# Nanobody design against type III pantothenate kinase

Target, type III pantothenate kinase from Bacillaceae: MLLAMDIGNTTISTGLYRDQKRVFEWVIQTDYDKTVDEYGVLLGQLFMMNGQLIDEVTDVMVSSVVPPLDDPIRRMFIRYFKVDPVFVGPGVKTGLNILADNPREVGSDRISNAVGALAVYEAPFIIVDFGTATTFCYVNESRQYAGGVIAPGMGIAMEALYDKASKLPKIDLAGTETVIGRNTTEAMRSGYLYGYVGQVEGIVGRINHEIGTSATVIATGEHAELLADYSRVIDHVHPHLTLDGLHVLHSKQQQ

Starting nanobody, numbered sequentially rather than by an antibody scheme: QVQLQESGGGLVQAGGSLRVSCAASGRTSIIIAMAWFRQAPGKEREFLAAMTRQGLTGYGDSVRGRFTISRDYAKNSVDLQLDGLRPEDTAVYYCAAMVLDPEDEGRFFVQYWGQGTQVTVSS

Predicted complex (target, then binder):
């Protein structure tokens, strides 16, 4: 069984893969202060609660954009799972041609997304990932990672507004029927919903203009389904794309 | 070392109920979670329910709403109440414990298993 782990700045996502299929997934909050043993106990309990056996994990693939957690997490897997995890990075075969000026600057999460999408969808495509940042990754007709866009994520933006505006309530992203709100809560919901949809449509539109064609748009991450319901440009919602990408990367290492 | 002993299995008619118990002995302070599994002849082991040291519970989909995991502090046991039993529930029922041993080098998880208790549901 493969364990795939995506260590993000806000959350850590984990998926278990058996017979080429994701059988379990869970998300925990990223905690920079948690010890090797605290992570070990947490994962051990999550396995037991879902009826999964630690001894059945034979391989671990990790995407990390949080360097301070790399060593603690590696040590945790070695100590408690008896598996030395493979971290996506230099020396890992991706099969992905990266056209960026410095390919090493492309985060392992974006590499994993591109590899996962290439296994399912026909290029060219744009991957929109609603994470800590909102990222747009363009894969061209030659199946090359050709660049992208990075914008502030929805969670960061909504938290910053709440923290900086003493009179505004904290609200969640939700659907609405009208654009012009008649009270503060309605105005905020409208601004979040149509603002983030508009950002996606505007950026996708500019990418399509620059490339001279329309790329398939694949959305992943938090609220992707809600935004897709209000978007004219999102063609597919692919939950857990980063984890599926790690599964594909693992398969490539076995070849 | 941790030792697990299942009890409470037996023969019961369809629609009936049964309570199986798992008593833990030895170094029980290192147990962080306990679970119940079952295995019918020729089938893979199936997860039924688990309880953490803190009292959080999880259930397998096939038994949700029919089986209830609980702790009996007087017996120092983790019990599984089997309600609405069907002939397809016939299996050997196993207790498992997840332990974290702080005194062993490496502080690793070890899963201990009981010998199992037979549950037979007649039609």
């Amino acid at each position: 069984m493969l364990l795939a782990m995506d260590i993000g700045n806000t959350t850590i996502s984990t998926g278990l893969y058996r017979d080429q299929k994701r059988v379990f997934e869970w998300v925990i909050q990223t905690d920079y202060d948690k010890t090797v043993d605290e992570y070990g106990v947490l994962l051990g309990q999550l396995f037991m609660m879902n009826g999964q056996l630690i001894d059945e994990v034979t391989d671990v693939m990790v995407s990390s954009v949080v360097p301070p957690l790399d060593d603690p997490i590696r040590r945790m897997f070695i100590r408690y799972f008896k598996v030395d995890p493979v971290f996506v990075g230099p020396g890992v075969k991706t099969g992905l041609n990266i056209l960026a000026d410095n390919p090493r600057e492309v985060g392992s999460d974006r590499i994993s997304n591109a590899v996962g999408a290439l296994a399912v969808y026909e290029a060219p495509f744009i991957i929109v990932d609603f994470g800590t940042a909102t990222t747009f990754c363009y894969v061209n007709e030659s199946r090359q990672y050709a660049g992208g866009v990075i914008a502030p994520g929805m969670g960061i933006a909504m938290e910053a507004l709440y923290d900086k505006a003493s009179k505004l309530p904290k609200i969640d992203l939700a659907g609405t029927e009208t654009v012009i709100g008649r009270n503060t809560t309605e105005a905020m919901r409208s601004g979040y919903l149509y603002g983030y949809v508009g950002q996606v449509e505007g950026i996708v539109g500019r990418i399509n203009h620059e490339i001279g064609t329309s790329a398939t748009v694949i959305a992943t991450g938090e609220h992707a389904e809600l935004l897709a319901d209000y978007s004219r440009v999102i063609d597919h919602v692919h939950p857990h794309l980063t984890l599926d990408g790690l599964h594909v990367l693992h398969s490539k290492q076995q070849q | 070392q941790v030792q697990l002993q299942e009890s409470g299995g037996g023969l019961v008619q369809a629609g009936g109920s049964l309570r199986v118990s798992c008593a833990a002995s030895g170094r029980t302070s290192i147990i962080i979670a306990m679970a119940w599994f079952r295995q019918a002849p020729g089938k893979e082991r199936e997860f039924l329910a688990a309880m953490t040291r803190q009292g959080l519970t999880g259930y397998g989909d096939s038994v949700r709403g029919r089986f209830t995991i609980s702790r009996d502090y007087a017996k120092n046991s983790v019990d599984l109440q089997l309600d609405g039993l069907r002939p397809e529930d016939t299996a050997v029922y196993y207790c498992a414990a997840m332990v974290l041993d702080p005194e062993d080098e490496g502080r690793f998880f070890v899963q201990y298993w009981g010998q199992g208790t037979q549950v037979t549901v007649s039609s």

All structures and binding changes described here are computational predictions, not experimental observations.

1. Gln111Tyr, in CDR3 of the starting nanobody, improved predicted engagement of the target. The glutamine had only grazed the target's Met48, Leu53 and Ile54, whereas the tyrosine lay against them and hydrogen-bonded to the Ile54 backbone. An aromatic ring with a polar tip probably suited this hydrophobic patch and its accessible backbone. The mutation was carried forward.

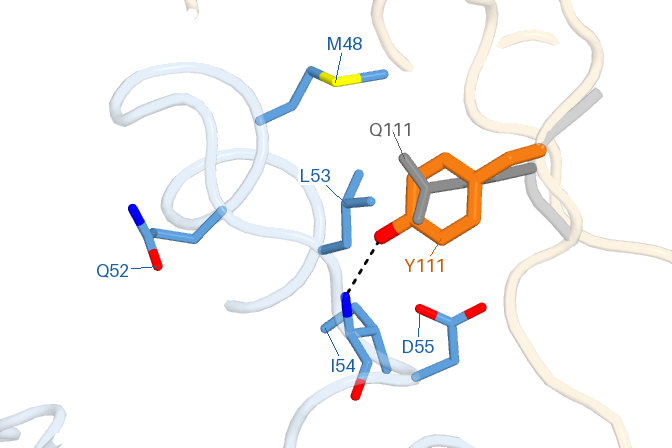
Gln111Tyr, with the old side chain in gray, the new one in orange, and target residues Met48, Gln52, Leu53, Ile54 and Asp55 in blue. In every panel, a dashed line is a polar contact in that particular model; the text follows the consensus of the predictions, so the two can differ.

2. As a variant of the best design so far, Gln54Thr in CDR2 was predicted to bind about equally well. The binder's glutamine had hydrogen-bonded to target Gln45, while the shorter threonine made no lasting contact. That bond apparently contributed little, perhaps because water could satisfy the same groups. The mutation was not kept.

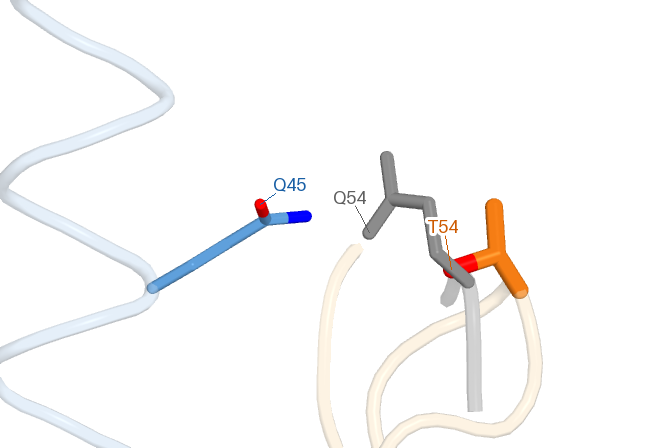
Gln54Thr, shown with target Gln45.

3. Gly58Tyr in CDR2, combined with Tyr111Val, seemed to hurt predicted binding severely. Binder Gly58 had only brushed target Met49, while Tyr111 had covered the target's Met48, Leu53 and Ile54. The mutant could not be placed reliably on the target, so there were no new contacts to interpret. Crowding at 58 and loss of the ring at 111 were both plausible causes, and the pair was dropped.

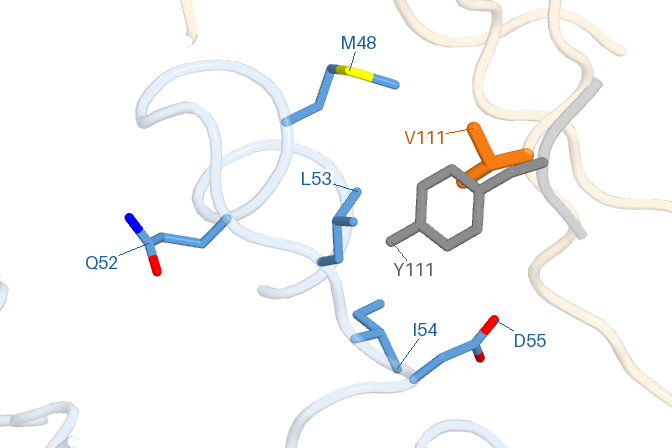
Tyr111Val, shown with target Met48, Gln52, Leu53, Ile54 and Asp55.

4. The outcome of Phe109Met in CDR3 was an improvement in modelled binding. Phenylalanine had rested against target Gly40, Val41, Gly44, Ile54 and Tyr80; methionine retained only Gly44, Ile54 and Tyr80. Binder Phe108 also lost its contact with target Lys82. These losses did not explain the gain, although a flexible side chain may have fitted the helical surface more comfortably than a rigid ring. Met109 was carried forward with Tyr111.

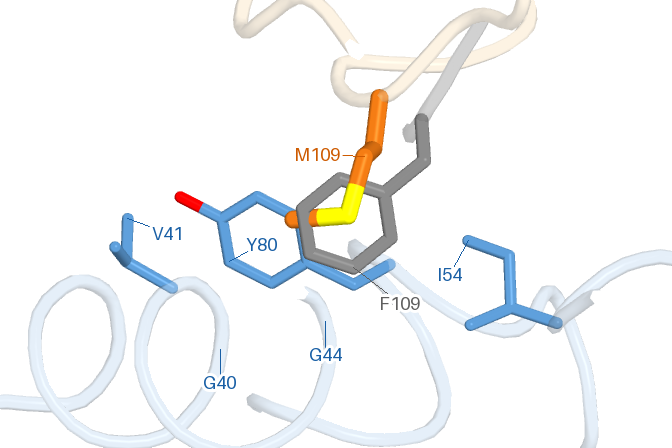
Phe109Met, shown with target Gly40, Val41, Gly44, Ile54 and Tyr80.

5. The CDR2 variant Thr52Asn was computed to be about as effective a binder as the best design so far. Threonine had leaned on target Gln45 and Met49, and asparagine stayed against Met49 while hydrogen-bonding to Gln45. Meanwhile, binder Ile32 lost its packing and backbone hydrogen bond with Gln45, and binder Gln54 lost its bond to the same residue. The changes may have cancelled out, and Thr52 stayed.

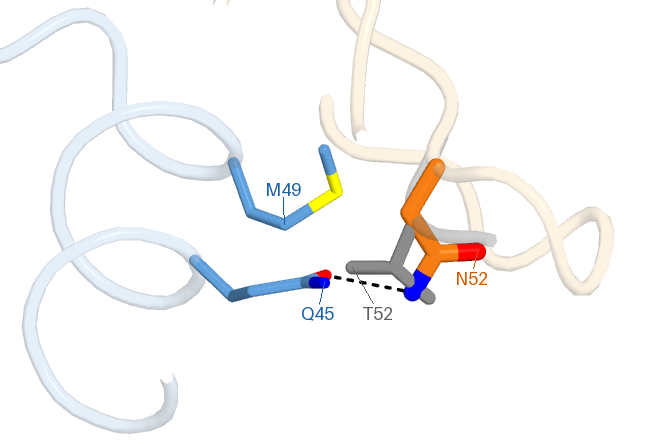
Thr52Asn, shown with target Gln45 and Met49.

6. Ala33Val in CDR1 and Gly58Asn in CDR2 together seemed to help predicted binding. Valine kept alanine's contact with target Met48 and also reached Met49. Where glycine had scarcely met the target, asparagine lay against Met49 and hydrogen-bonded to its backbone and to Asn50. Elsewhere, binder Met98 gained contact with target Gln45, while binder Ile32 lost its backbone bond to Gln45, Thr52 its contact with Gln45, and Ala50 its contact with Met48. A closer fit around Met49 was a likely cause, but neither mutation could be credited alone. Both were carried forward.

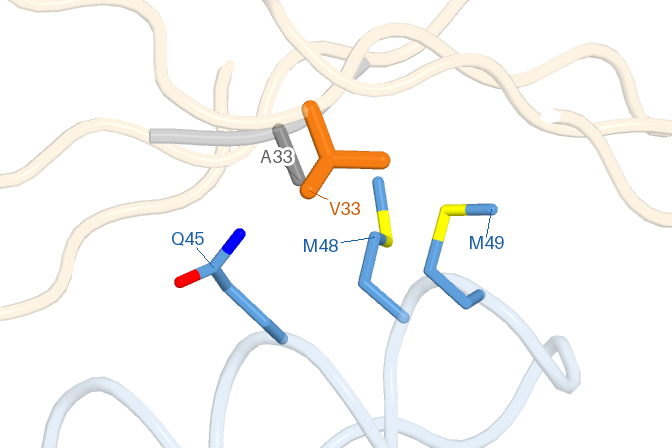
Ala33Val, shown with target Gln45, Met48 and Met49.

7. Met109Leu brought essentially no change in predicted engagement relative to the best design so far. The branched leucine kept methionine's contacts with target Ile54 and Tyr80 but not the one with Gly44. This suggested that either aliphatic side chain could do the necessary hydrophobic packing. Met109 was retained.

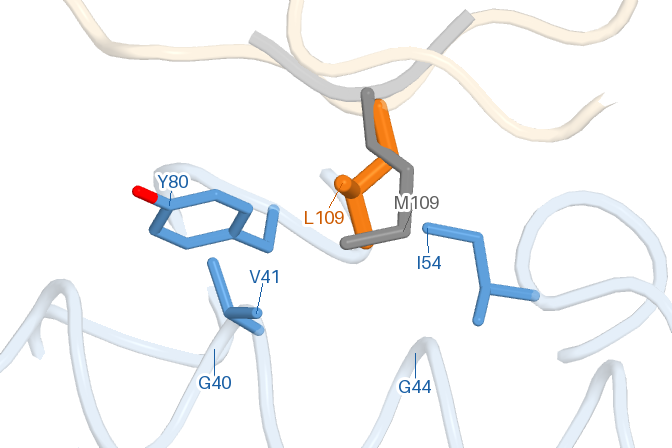
Met109Leu, shown with target Gly40, Val41, Gly44, Ile54 and Tyr80.

8. As a variant of the best design so far, Tyr111Asn was predicted to be a weaker binder. Asparagine only skimmed target Met48 and Leu53, and lost both the packing and the backbone hydrogen bond at Ile54. Binder Phe37 gained contact with Met48, while binder Val33 lost touch with target Met49. Like the original glutamine, this amide was probably too small and polar to cover the patch, and it was not kept.

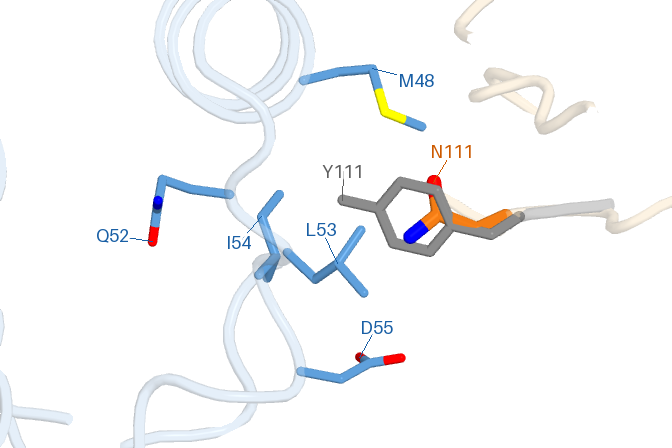
Tyr111Asn, shown with target Met48, Gln52, Leu53, Ile54 and Asp55.

9. Tyr111Arg appeared to hurt modelled binding greatly. Arginine still lay along target Met48 and Leu53 and formed a salt bridge with Asp55, but it gave up tyrosine's packing and hydrogen bond at Ile54. Binder Met98 also lost contact with target Gln45. The salt bridge apparently could not repay those losses, or perhaps the cost of placing a charge beside a hydrophobic patch. Tyr111 stayed.

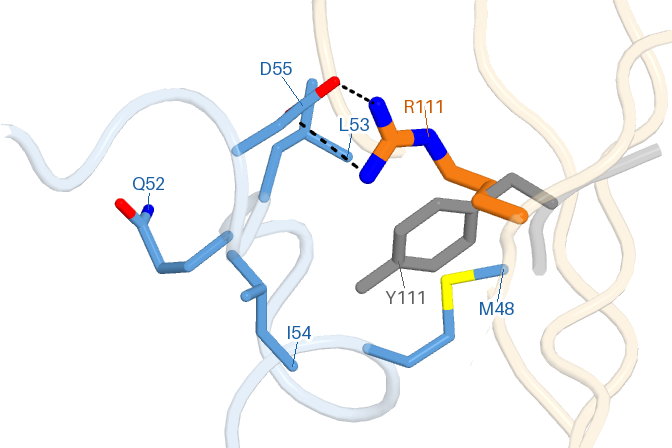
Tyr111Arg, shown with target Met48, Gln52, Leu53, Ile54 and Asp55.

10. The computed outcome of Gly106Asp in CDR3 was no appreciable change in binding. Both residues hydrogen-bonded to target Lys82 through their backbone, an interaction that needs no particular side chain. The added carboxylate made no salt bridge with the lysine, and the mutation was not adopted.

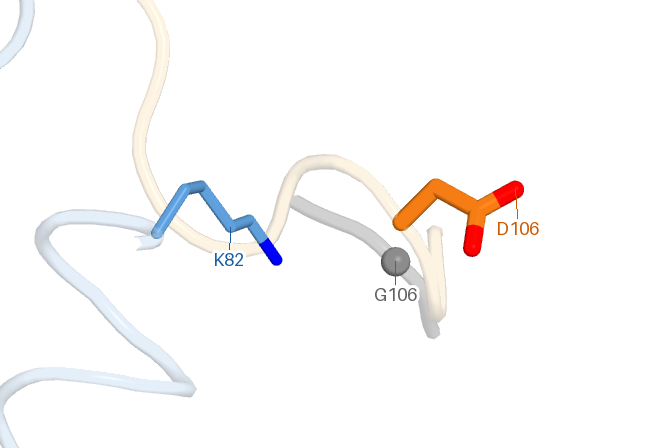
Gly106Asp, shown with target Lys82.

11. With Leu56Ala in CDR2, the nanobody was expected to bind about as well as the best design so far. Leucine had only a glancing contact with target Met49 at this stage, as did alanine, so shortening the side chain probably removed little useful packing. Leu56 remained.

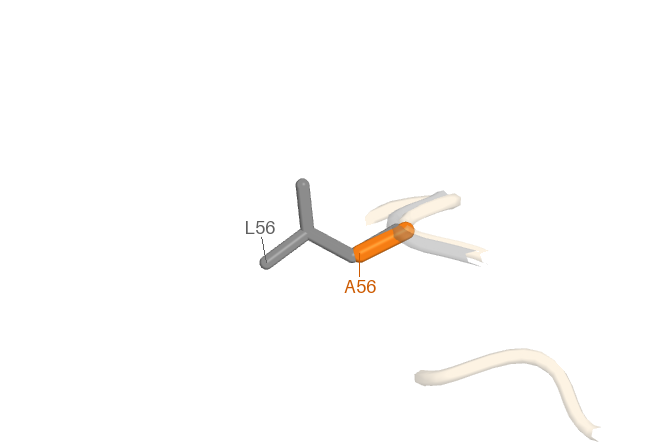
Leu56Ala, with no target residue close enough to be drawn.

12. Ile30Gly in CDR1 seemed not to matter for predicted binding. Neither residue stayed in contact with the target, and any extra loop flexibility from glycine had no evident cost. The mutation was left out.

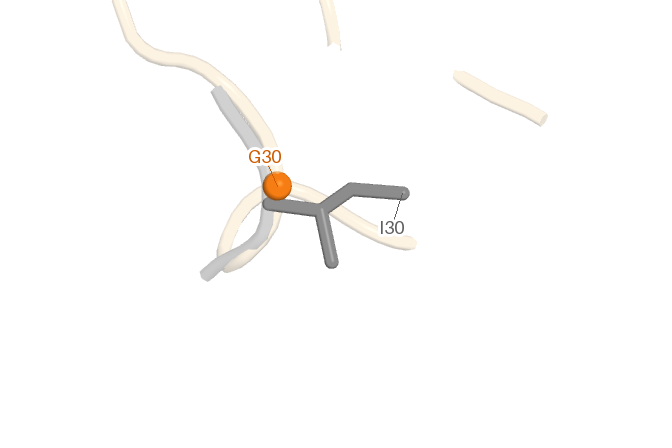
Ile30Gly, with no target residue near enough to appear.

13. Met51Ile in CDR2 left modelled engagement about where it was. Methionine and isoleucine alike only brushed target Met49, so this exchange of hydrophobic side chains probably made little difference to the interface. Met51 was retained.

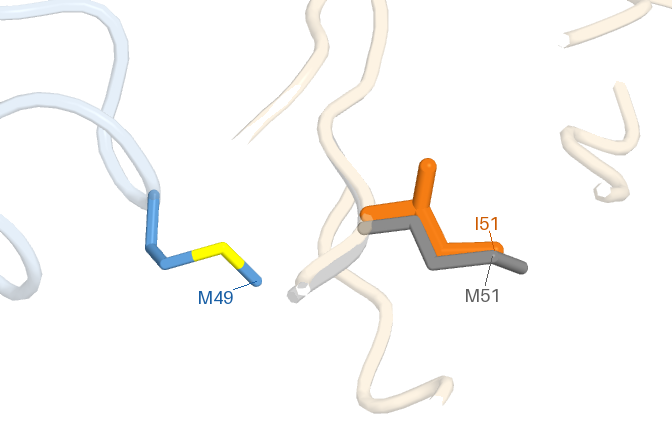
Met51Ile, shown with target Met49.

14. The variant combining Leu56Glu in CDR2 with Met98Leu in CDR3 roughly matched the best design so far in predicted binding. Glutamate, like leucine before it, hardly reached target Met49. Leu98 preserved methionine's contacts with target Gly44 and Met48 but lost Gln45. Both changes appeared tolerable, although opposing effects could not be excluded. Neither was carried forward.

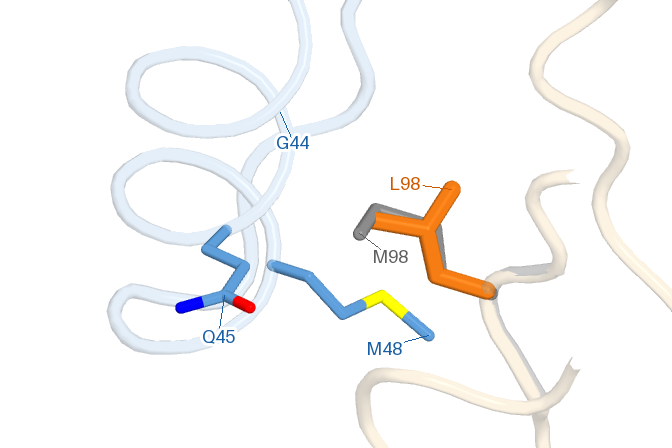
Met98Leu, shown with target Gly44, Gln45 and Met48.

15. Ala97Thr and Tyr111Ser, both in CDR3, together seemed to hurt predicted binding badly. Position 97 only grazed target Met48 before and after. Serine had little contact with target Met48 and Leu53, and lost the packing and backbone bond at Ile54, although binder Phe37 gained contact with Met48. Given designs 8 and 9, removing the tyrosine was the likelier cause, but Thr97 may have contributed. The pair was dropped.

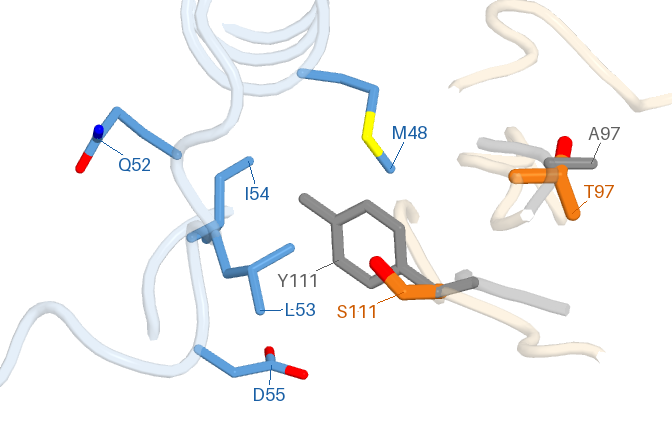
Tyr111Ser and Ala97Thr, shown with target Met48, Gln52, Leu53, Ile54 and Asp55.

16. The outcome of Phe108Gly in CDR3 was little change in predicted engagement. The ring had rested on target Arg79 and Tyr80, which glycine scarcely reached. Binder Leu100 and Met109 lost contact with target Val41 and Gly44, respectively, and binder Gly106 lost its bond to target Lys82. However, binder Arg107 gained a salt bridge with target Asp37 and contact with Arg79, suggesting that the loop had rearranged to compensate. Phe108 was kept.

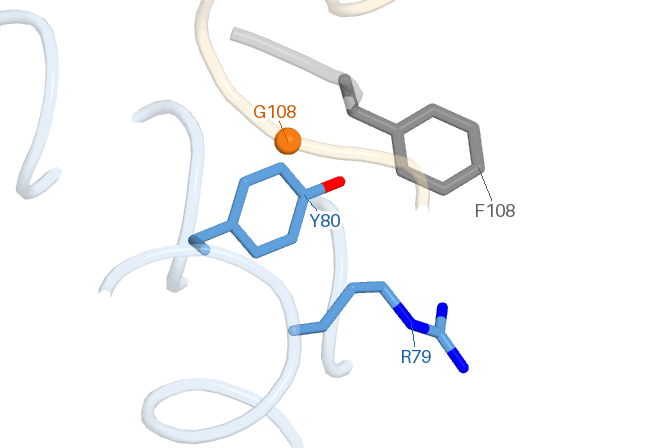
Phe108Gly, shown with target Arg79 and Tyr80.

The best design overall was design 6, which carried Ala33Val, Gly58Asn, Phe109Met and Gln111Tyr. It was predicted to bind far better than the starting nanobody, with moderate confidence in the modelled interface.

Final nanobody: QVQLQESGGGLVQAGGSLRVSCAASGRTSIIIVMAWFRQAPGKEREFLAAMTRQGLTNYGDSVRGRFTISRDYAKNSVDLQLDGLRPEDTAVYYCAAMVLDPEDEGRFMVYYWGQGTQVTVSS

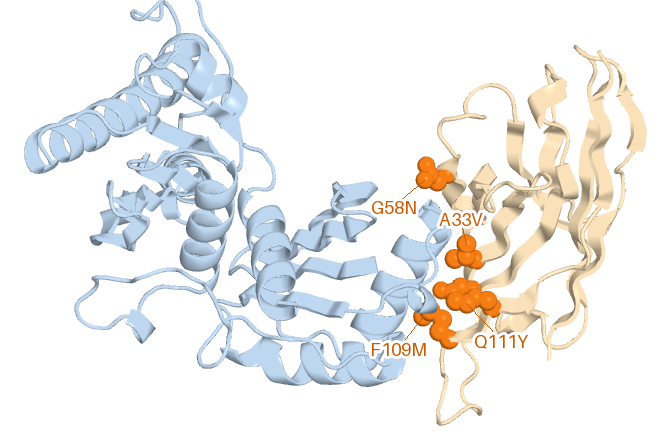
The final complex, with the target in pale blue, the binder in pale orange, and side chains that differ from the start as orange spheres.

Overall, the predictions favored a binder that covered the target's mostly helical surface at Met48, Met49, Leu53, Ile54 and Tyr80 with hydrophobic packing, supported by hydrogen bonds to its backbone. The clearest preference was for tyrosine at binder position 111, which supplied both. At 109, methionine did better than phenylalanine, and leucine served about as well as methionine. Around target Met49, the binder's small hydrophobic Val33 and hydrogen-bonding Asn58 were favored as a pair. Binder Met98 also lay against Met48, while the untested framework residues Phe37 and Phe47 met the target loop at Gly51, and framework Arg45 formed a salt bridge with target Glu56.

The predictions argued against small, polar or positively charged replacements for Tyr111, even one that gained a salt bridge. Tyr58 and Thr97 appeared only alongside loss of that tyrosine, so their own effects remained unknown. The mutations tried at binder positions 30, 51, 52, 54, 56, 98, 106 and 108 offered no clear predicted gain or loss.